# Editing a nanobody against the acyl carrier protein AcpXL

The nanobody covers a largely helical surface of AcpXL, an acyl carrier protein from Gammaproteobacteria, where hydrophobic side chains lie beside acidic residues and an arginine-bearing loop. All structures and binding effects here come from computer modelling, not from measurement.

Target sequence: MTTLERLQALLVKHNQVTHGDLVPAASLEALGLDSMDTIDLLFNIEDEFNITVPRDQAPLKTLQDVVDYIDRLVSEQHVQPAIEERGP

Starting nanobody: QVQLQESGGGLVQAGGSLRLSCAASGTISNANIMGWYRQAPGKEREFVATINRRGGTKYADSVKGRFTISRDNAKNTVYLQMNSLKPEDTAVYYCAVEDLLPGTFFDFDTYWGQGTQVTVSS

Predicted structure:
């Protein structure tokens, strides 16, 4: 599954949003998450993707911004195991 | 403005236990993360454990199975139970409160305690 699909699944499961509203350009502000839901989502993202999200990050505006940020953190923090399988 | 008061540090023999406490006072929203960090001499401050208001926890690999974080939401107090202590756990332990800035998605104001010394002798 793509990062977007995994993020959508987390949001639908934990935050009572409709999957159809979760398009890449969707405004995070318009999704209506309260601050406690946002912290829960943070922990859920960290668990799902096995990453640590810095607490002082620049503002994220859209769902795609979150996807891109997750992909970057995964790339930065999941050093290594794939290099052994980089054969032909 | 948030003020953090840590307690419970001290000198203990290897294999022993300590329990740290940190009470937060001042204006804190309901949307916060409380945690413990530590810094040994000459090293960077490192993550130990965090807990959110709904009881979700995270631990550094080096302390999993030995340390337990908990919180009392009514008292805005976080605890760290440290068992099976090793000399490498020797550090100043800092309490932190990460208060989510309203209307942001992962932008926090972070408040730090003054630190409490934990020394584990062999």
């Amino acid at each position: 599954m793509t990062t977007l699909e995994r993020l959508q699944a987390l949001l639908v499961k934990h935050n009572q949003v409709t999957h159809g509203d979760l398009v890449p350009a969707a405004s995070l502000e318009a999704l209506g998450l309260d601050s406690m839901d946002t912290i829960d989502l943070l922990f859920n993202i960290e668990d799902e993707f096995n990453i640590t999200v810095p607490r002082d990050q620049a503002p994220l505006k859209t769902l795609q911004d979150v996807v891109d940020y997750i992909d970057r953190l995964v790339s930065e923090q999941h050093v290594q195991p794939a290099i052994e399988e980089r054969g032909p | 403005q948030v003020q953090l008061q840590e307690s419970g540090g001290g000198l203990v023999q290897a294999g022993g236990s300590l329990r740290l406490s940190c009470a937060a006072s001042g204006t804190i929203s309901n949307a916060n993360i409380m945690g413990w960090y530590r810094q040994a001499p000459g090293k960077e401050r490192e993550f130990v454990a965090t807990i959110n208001r709904r009881g979700g926890t995270k631990y550094a690999d080096s302390v999993k199975g030995r340390f337990t974080i908990s919180r009392d939401n009514a008292k805005n107090t976080v605890y760290l139970q440290m068992n099976s202590l090793k000399p490498e756990d020797t550090a100043v332990y800092y309490c932190a409160v990460e208060d989510l800035l309203p209307g942001t998605f992962f932008d926090f104001d972070t408040y730090w305690g003054q630190g409490t010394q934990v020394t584990v002798s062999s």

Numbering is sequential along each chain rather than by an antibody scheme. Initially, the binder's CDR3 lays Phe105, Phe106 and Phe108 on the hydrophobic surface, CDR2 pairs with the acidic residues, and CDR1 meets target Ser35, Ile39 and Phe43. Each candidate is made from, and compared with, the parent sequence, meaning the best design so far.

## Candidate 1: p.Asn32Arg

What does p.Asn32Arg do in CDR1?

Result: It is predicted to be severely damaging. Binder Asn32 only grazes target Ile39, yet with arginine the complex cannot be modelled reliably. A long, charged side chain may not fit here.

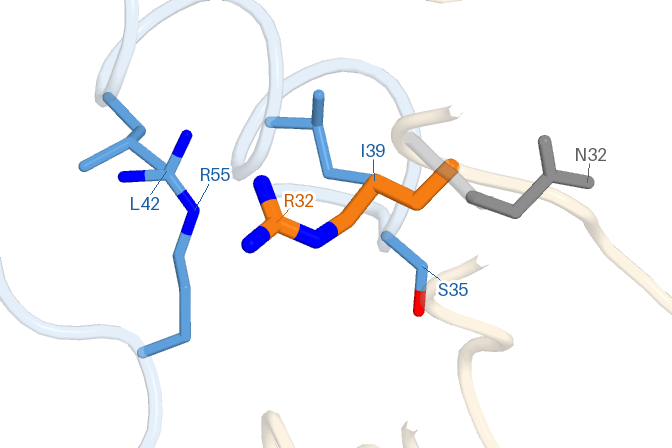
The p.Asn32Arg variant overlaid on the parent's pose, with the old side chain gray, the new one orange, and target Ser35, Ile39, Leu42 and Arg55 blue. In every panel, a dashed line is a polar contact in that particular model; the text goes by what most predictions agree on, which may be fewer bonds.

## Candidate 2: p.Gly56Tyr

How does adding a ring to CDR2 with p.Gly56Tyr affect binding?

Result: The edit is predicted to be neutral and is not kept. Glycine hardly reaches target Phe43, whereas tyrosine rests against it and Asp40. Binder Phe108 meanwhile loses its backbone hydrogen bond with target Arg55, perhaps offsetting the added packing.

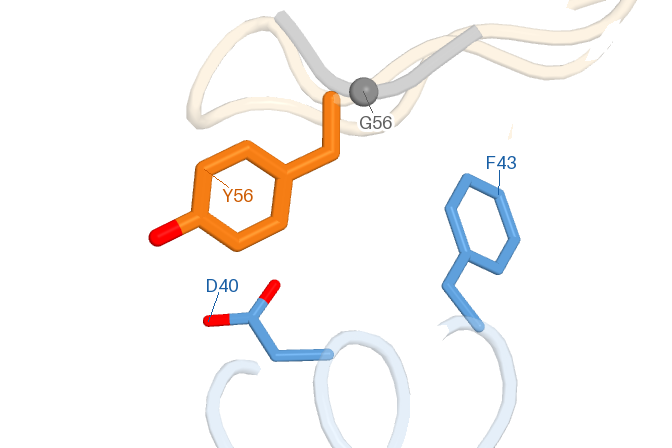
The p.Gly56Tyr edit beside target Asp40 and Phe43.

## Candidate 3: p.Leu100Lys

What happens when p.Leu100Lys puts a charge into CDR3?

Result: This candidate is predicted to bind better and becomes the parent sequence. Lysine keeps leucine's contacts with target Ser35 and Ile39 but releases Thr38, while binder Phe105 shifts from target Leu33 and Thr38 to Leu60. Lysine's carbon chain can still pack, and its charge may suit this acidic target, although no salt bridge appears.

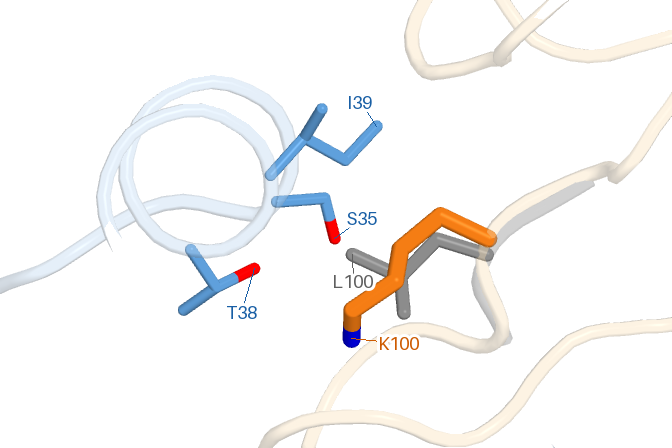
The p.Leu100Lys edit with target Ser35, Thr38 and Ile39.

## Candidate 4: p.Phe108Arg

How does trading a CDR3 ring for a charge, p.Phe108Arg, turn out?

Result: It is expected to reduce affinity sharply. Binder Phe108 lies against target Ile39, Leu42 and Arg55, and the variant has no dependable pose. Arginine would probably sacrifice hydrophobic packing while bringing two positive charges together.

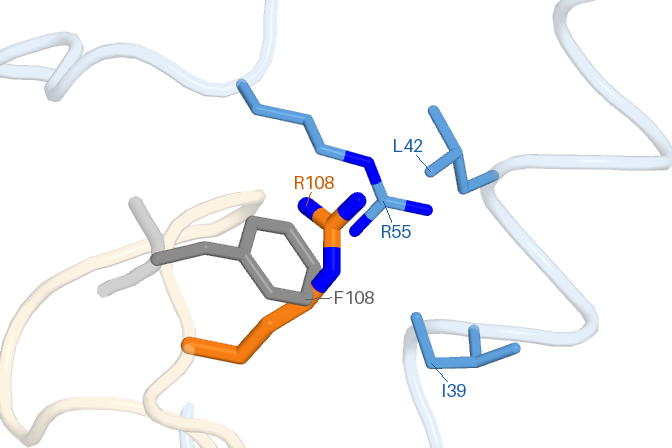
The p.Phe108Arg edit among target Ile39, Leu42 and Arg55.

## Candidate 5: p.Pro102Ile, p.Phe105Leu, p.Phe106Tyr, p.Phe108Leu

What if CDR3 takes p.Pro102Ile, p.Phe105Leu, p.Phe106Tyr and p.Phe108Leu together?

Result: The set is predicted to be highly deleterious, and no convincing complex emerges. Binder Pro102 only brushes target Ser35, but the three phenylalanines cover a broad patch including target Leu28, Ile39, Leu42, Ile45 and Leu60. Reshaping all three plausibly spoils the fit, though no single edit can be blamed.

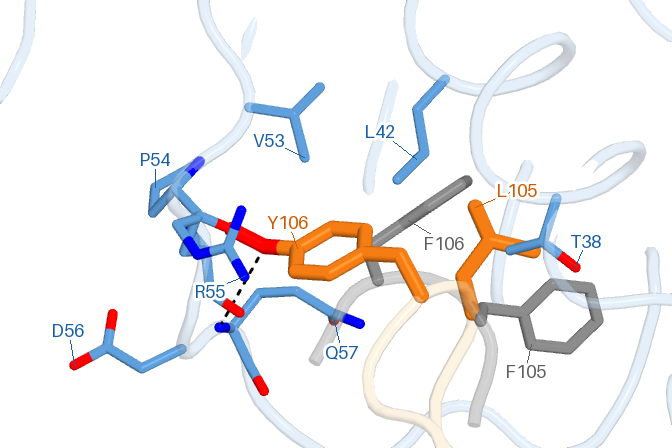
The p.Phe106Tyr and p.Phe105Leu edits with target Thr38, Leu42, Val53 and Arg55.

## Candidate 6: p.Asn52Thr

What follows from p.Asn52Thr, a swap of small polar residues in CDR2?

Result: The candidate is expected to be a much weaker binder. Binder Asn52 touches target Ile39 and Phe43 and hydrogen-bonds to Asp40. With threonine the placement is uncertain, so losing that bond is only a possible cause, and one that may depend on neighbouring residues.

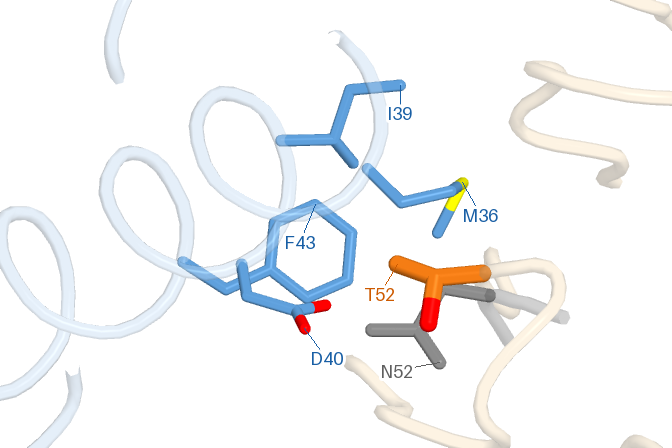
The p.Asn52Thr edit near target Met36, Ile39, Asp40 and Phe43.

## Candidate 7: p.Phe105Met, p.Phe108Leu

How do the hydrophobic CDR3 replacements p.Phe105Met and p.Phe108Leu fare?

Result: They are predicted to be very damaging, leaving no trustworthy pose. In the parent sequence, Phe105 meets target Leu28, Leu60, Lys61 and Val66, while Phe108 covers target Ile39 and Leu42. Hydrophobicity alone seems insufficient; at least one site may need a broad, flat ring.

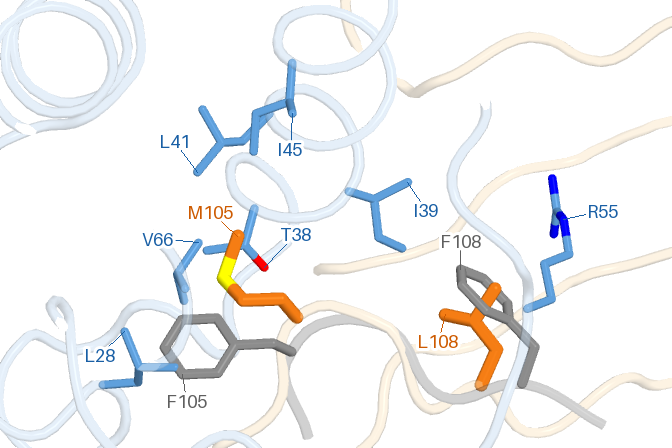
The p.Phe105Met and p.Phe108Leu edits with target Leu28, Ile39, Arg55 and Val66.

## Candidate 8: p.Lys100His, p.Phe106Leu

What comes of pairing p.Lys100His with p.Phe106Leu in CDR3?

Result: This candidate is predicted to bind worse. Histidine gains a hydrogen bond to target Ser35, but leucine gives up the ring's contacts with target Leu42 and Ile45 and picks up Tyr69. Binder Lys58 also loses its salt bridge to target Asp47. These losses may outweigh the gains.

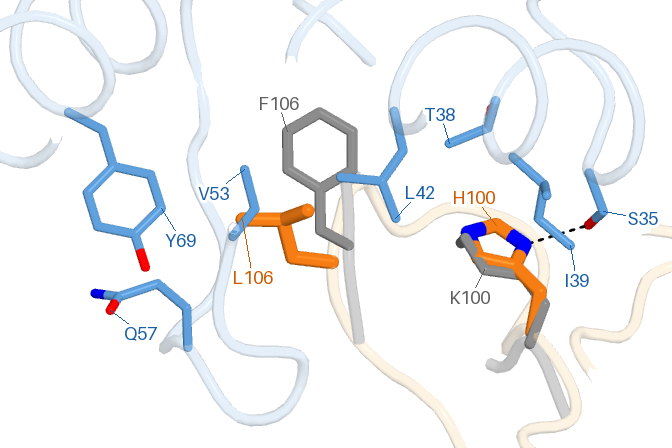
The p.Phe106Leu and p.Lys100His edits with target Ser35, Leu42, Val53 and Tyr69.

## Candidate 9: p.Asn52Thr, p.Lys58His

What if p.Asn52Thr returns to CDR2 alongside p.Lys58His?

Result: The pair is expected to enhance affinity, and both edits carry forward. Each new residue sits against target Phe43, while the hydrogen bond to target Asp40 and salt bridges to Glu46 and Asp47 disappear. Binder Leu101 and Phe106 gain target Gln57 and Leu41, respectively. Only binder His58 separates this from candidate 6, so it is the favored partner for Thr52, though the contacts do not clearly say why.

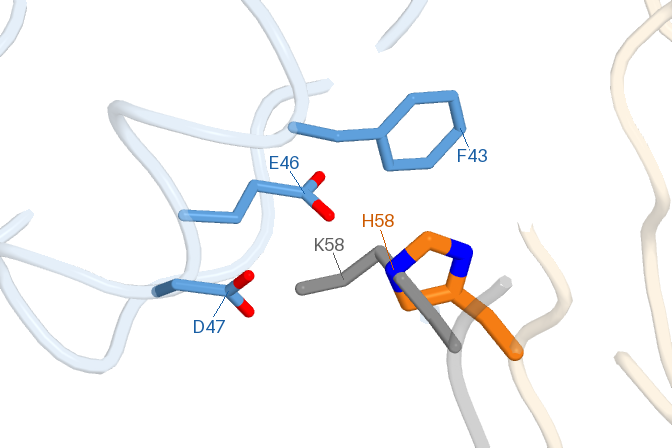
The p.Lys58His edit beside target Phe43, Glu46 and Asp47.

## Candidate 10: p.Arg54Asn, p.Glu98Met, p.Phe105Gln, p.Asp107Leu

How does p.Arg54Asn in CDR2 combine with p.Glu98Met, p.Phe105Gln and p.Asp107Leu in CDR3?

Result: The combination is predicted to be strongly deleterious, with no reliable binding mode. It removes the charges that pair with target Asp37, Asp40 and Arg55, the aspartate bonded to target Ala58, and the ring among target Leu28, Leu31 and Leu60. Any of these losses could matter.

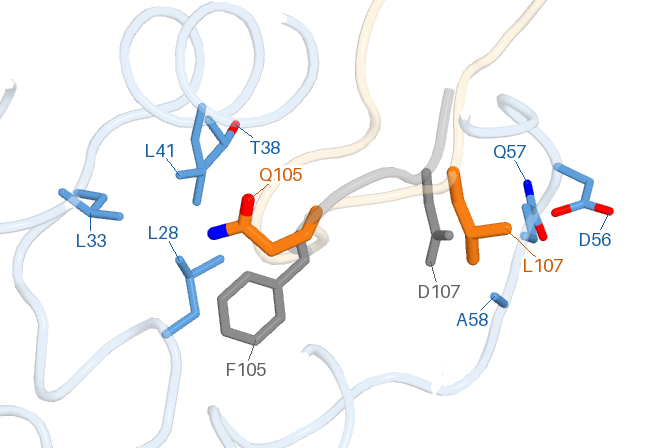
The p.Phe105Gln and p.Asp107Leu edits overlaid on the parent's pose, with target Leu28, Leu41, Gln57 and Ala58.

## Candidate 11: p.Ala31Met, p.Ile33Pro, p.Pro102His, p.Phe108Ile

What about p.Ala31Met and p.Ile33Pro in CDR1, with p.Pro102His and p.Phe108Ile in CDR3?

Result: The candidate is predicted to bind far worse and cannot be placed with confidence. Binder Ile33 and Phe108 both contact target Ile39 in the parent sequence, and Ala31 adjoins target Ser35 and Met36. The edits may disturb this packing, and adding or removing proline could reshape either loop.

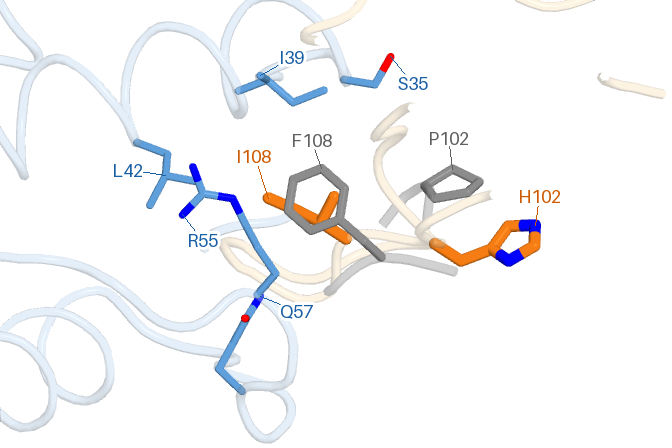
The p.Phe108Ile and p.Pro102His edits with target Ser35, Ile39, Leu42 and Arg55.

## Candidate 12: p.Ile33Trp, p.Thr50Phe, p.Thr104Val, p.Phe105Tyr

What do p.Ile33Trp, p.Thr50Phe, p.Thr104Val and p.Phe105Tyr do across the three CDRs?

Result: They are expected to reduce affinity greatly, and no credible pose is found. Binder Ile33 already rests on target Phe43 and Thr50 skims it, so two large rings may crowd that spot. The CDR3 edits also alter polarity near target Leu28, leaving the cause unresolved.

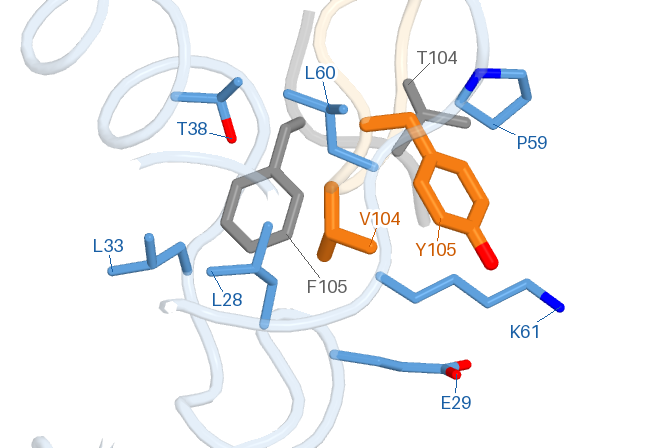
The p.Phe105Tyr and p.Thr104Val edits with target Leu28, Leu33, Thr38 and Leu60.

## Candidate 13: p.Asn30Ser, p.Thr57Ile

How do p.Asn30Ser in CDR1 and p.Thr57Ile in CDR2 perform?

Result: They are predicted to be severely damaging. Binder residue 30 only grazes target Met36 either way, and residue 57 makes no consistent contact. CDR3 loses contacts with target Leu31, Gln57 and Val66, suggesting an indirect effect, but the local contacts do not explain so large a drop.

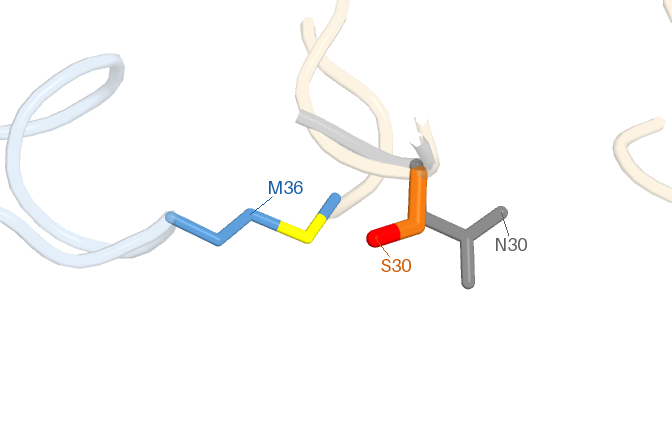
The p.Asn30Ser edit beside target Met36.

## Candidate 14: p.Pro102Arg, p.Gly103Gln, p.Phe105Tyr, p.Asp107Tyr

What happens when p.Pro102Arg, p.Gly103Gln, p.Phe105Tyr and p.Asp107Tyr add bulk to CDR3?

Result: This is expected to be a far weaker binder. Binder Tyr105 gains a backbone hydrogen bond with target Leu60 but leaves Leu31, and binder Tyr107 lacks aspartate's bond to target Ala58. The other two positions remain peripheral, although replacing proline and glycine may change the loop's preferred shape.

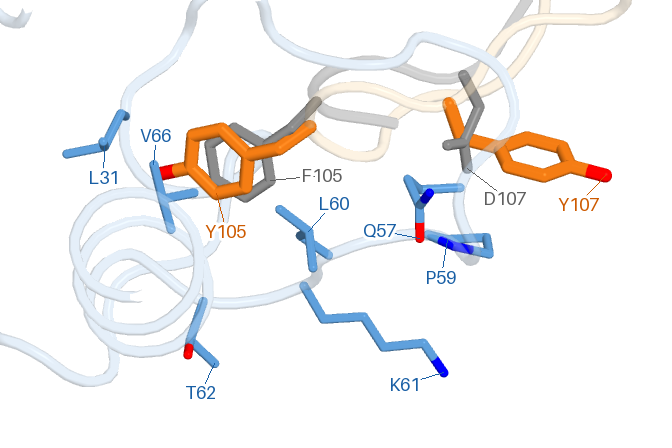
The p.Phe105Tyr and p.Asp107Tyr edits with target Leu31, Gln57, Pro59 and Leu60.

## Candidate 15: p.Thr52Ser, p.Arg53Tyr, p.Glu98Asp, p.Asp109Glu

What comes of p.Thr52Ser and p.Arg53Tyr in CDR2, plus p.Glu98Asp and p.Asp109Glu in CDR3?

Result: The set is predicted to be advantageous and enters the parent sequence. Binder Ser52 keeps target Phe43, Tyr53 keeps target Met36, Asp98 keeps the salt bridge to target Arg55, and Glu109 has no stable contact. Elsewhere, binder Phe47, Thr50 and His58 gain packing against target Thr52, Phe43 and Glu46, respectively, while CDR3 sheds some contact. The CDR2 side may settle closer, but no individual edit can be credited.

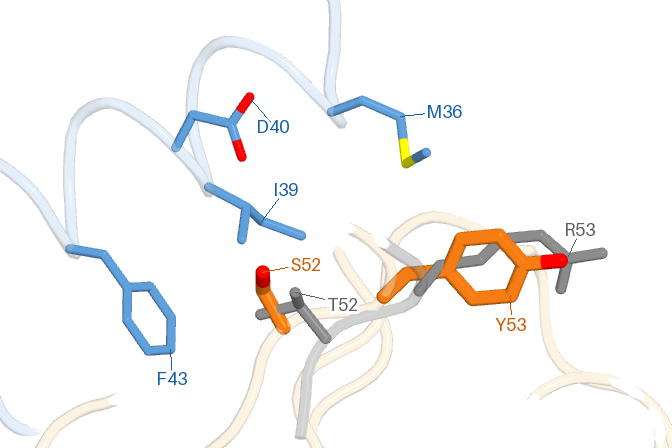
The p.Thr52Ser and p.Arg53Tyr edits with target Met36, Ile39, Asp40 and Phe43.

## Candidate 16: p.Ser52Asn, p.Asp107Asn

How does restoring a CDR2 asparagine with p.Ser52Asn fare alongside p.Asp107Asn in CDR3?

Result: The pair is predicted to be deleterious. Binder Asn52 regains its hydrogen bond to target Asp40, but Asn107 loses the one to the backbone of target Ala58. Binder Phe105 and Phe106 also change contacts, hinting that the aspartate helps position CDR3.

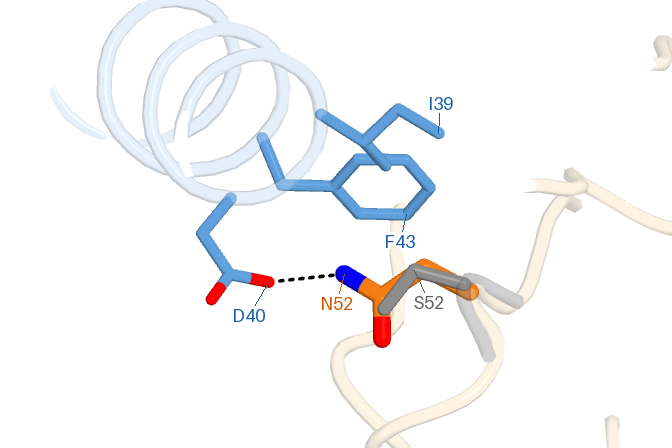
The p.Ser52Asn edit near target Ile39, Asp40 and Phe43.

## Candidate 17: p.Ser52Thr, p.His58Lys, p.Asp98Glu, p.Lys100Leu

What if p.Ser52Thr, p.His58Lys, p.Asp98Glu and p.Lys100Leu bring earlier residues back to CDR2 and CDR3?

Result: The candidate is predicted to bind much worse. Binder Lys58 recovers a salt bridge to target Asp47 but lacks histidine's hydrogen bonds to target Thr52 and the Ile51 backbone. The other edited positions keep or extend their contacts. Pairing binder Thr52 with Lys58 may be unfavorable, as in candidate 6, though it is not isolated here.

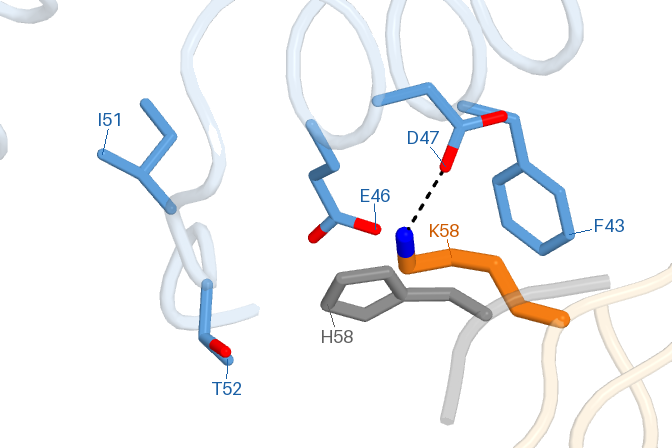
The p.His58Lys edit with target Phe43, Glu46, Asp47, Ile51 and Thr52.

## Which design leads overall?

Candidate 15 leads and is predicted to bind far better than the starting nanobody. Its net edits are p.Asn52Ser, p.Arg53Tyr, p.Lys58His, p.Glu98Asp, p.Leu100Lys and p.Asp109Glu.

Final sequence: QVQLQESGGGLVQAGGSLRLSCAASGTISNANIMGWYRQAPGKEREFVATISYRGGTHYADSVKGRFTISRDNAKNTVYLQMNSLKPEDTAVYYCAVDDKLPGTFFDFETYWGQGTQVTVSS

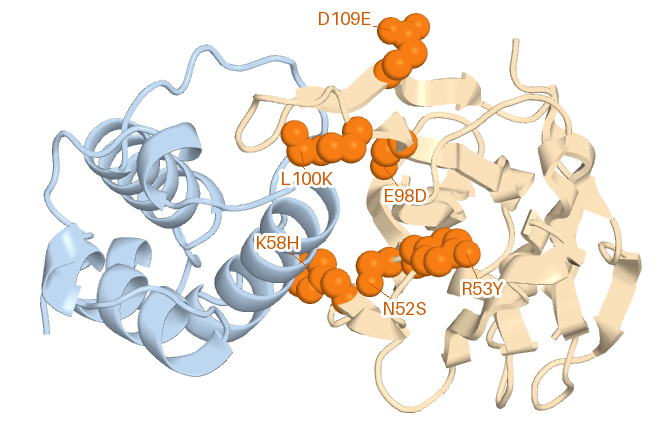
The final complex, with the target pale blue, the binder pale orange and side chains that differ from the start as orange spheres.

## What does this target want from a binder?

The predictions favor phenylalanines at binder positions 105, 106 and 108, covering target Leu28, Ile39, Leu42, Ile45 and Leu60. Around them, the leading design keeps polar anchors: binder Arg54 against target Asp37 and Asp40, an acid at 98 against target Arg55, and Asp107 against the backbone of target Ala58.

Near target Phe43, the favored arrangement is binder Ile33, a small residue at 52 and histidine at 58. Lysine is preferred over leucine at binder position 100.

The predictions argue against arginine at binder positions 32 or 108, and against threonine at 52 with lysine at 58. They also discourage replacing the CDR3 phenylalanines, although most of that evidence comes from combined edits. An extra hydrogen bond or salt bridge does not by itself ensure better predicted binding.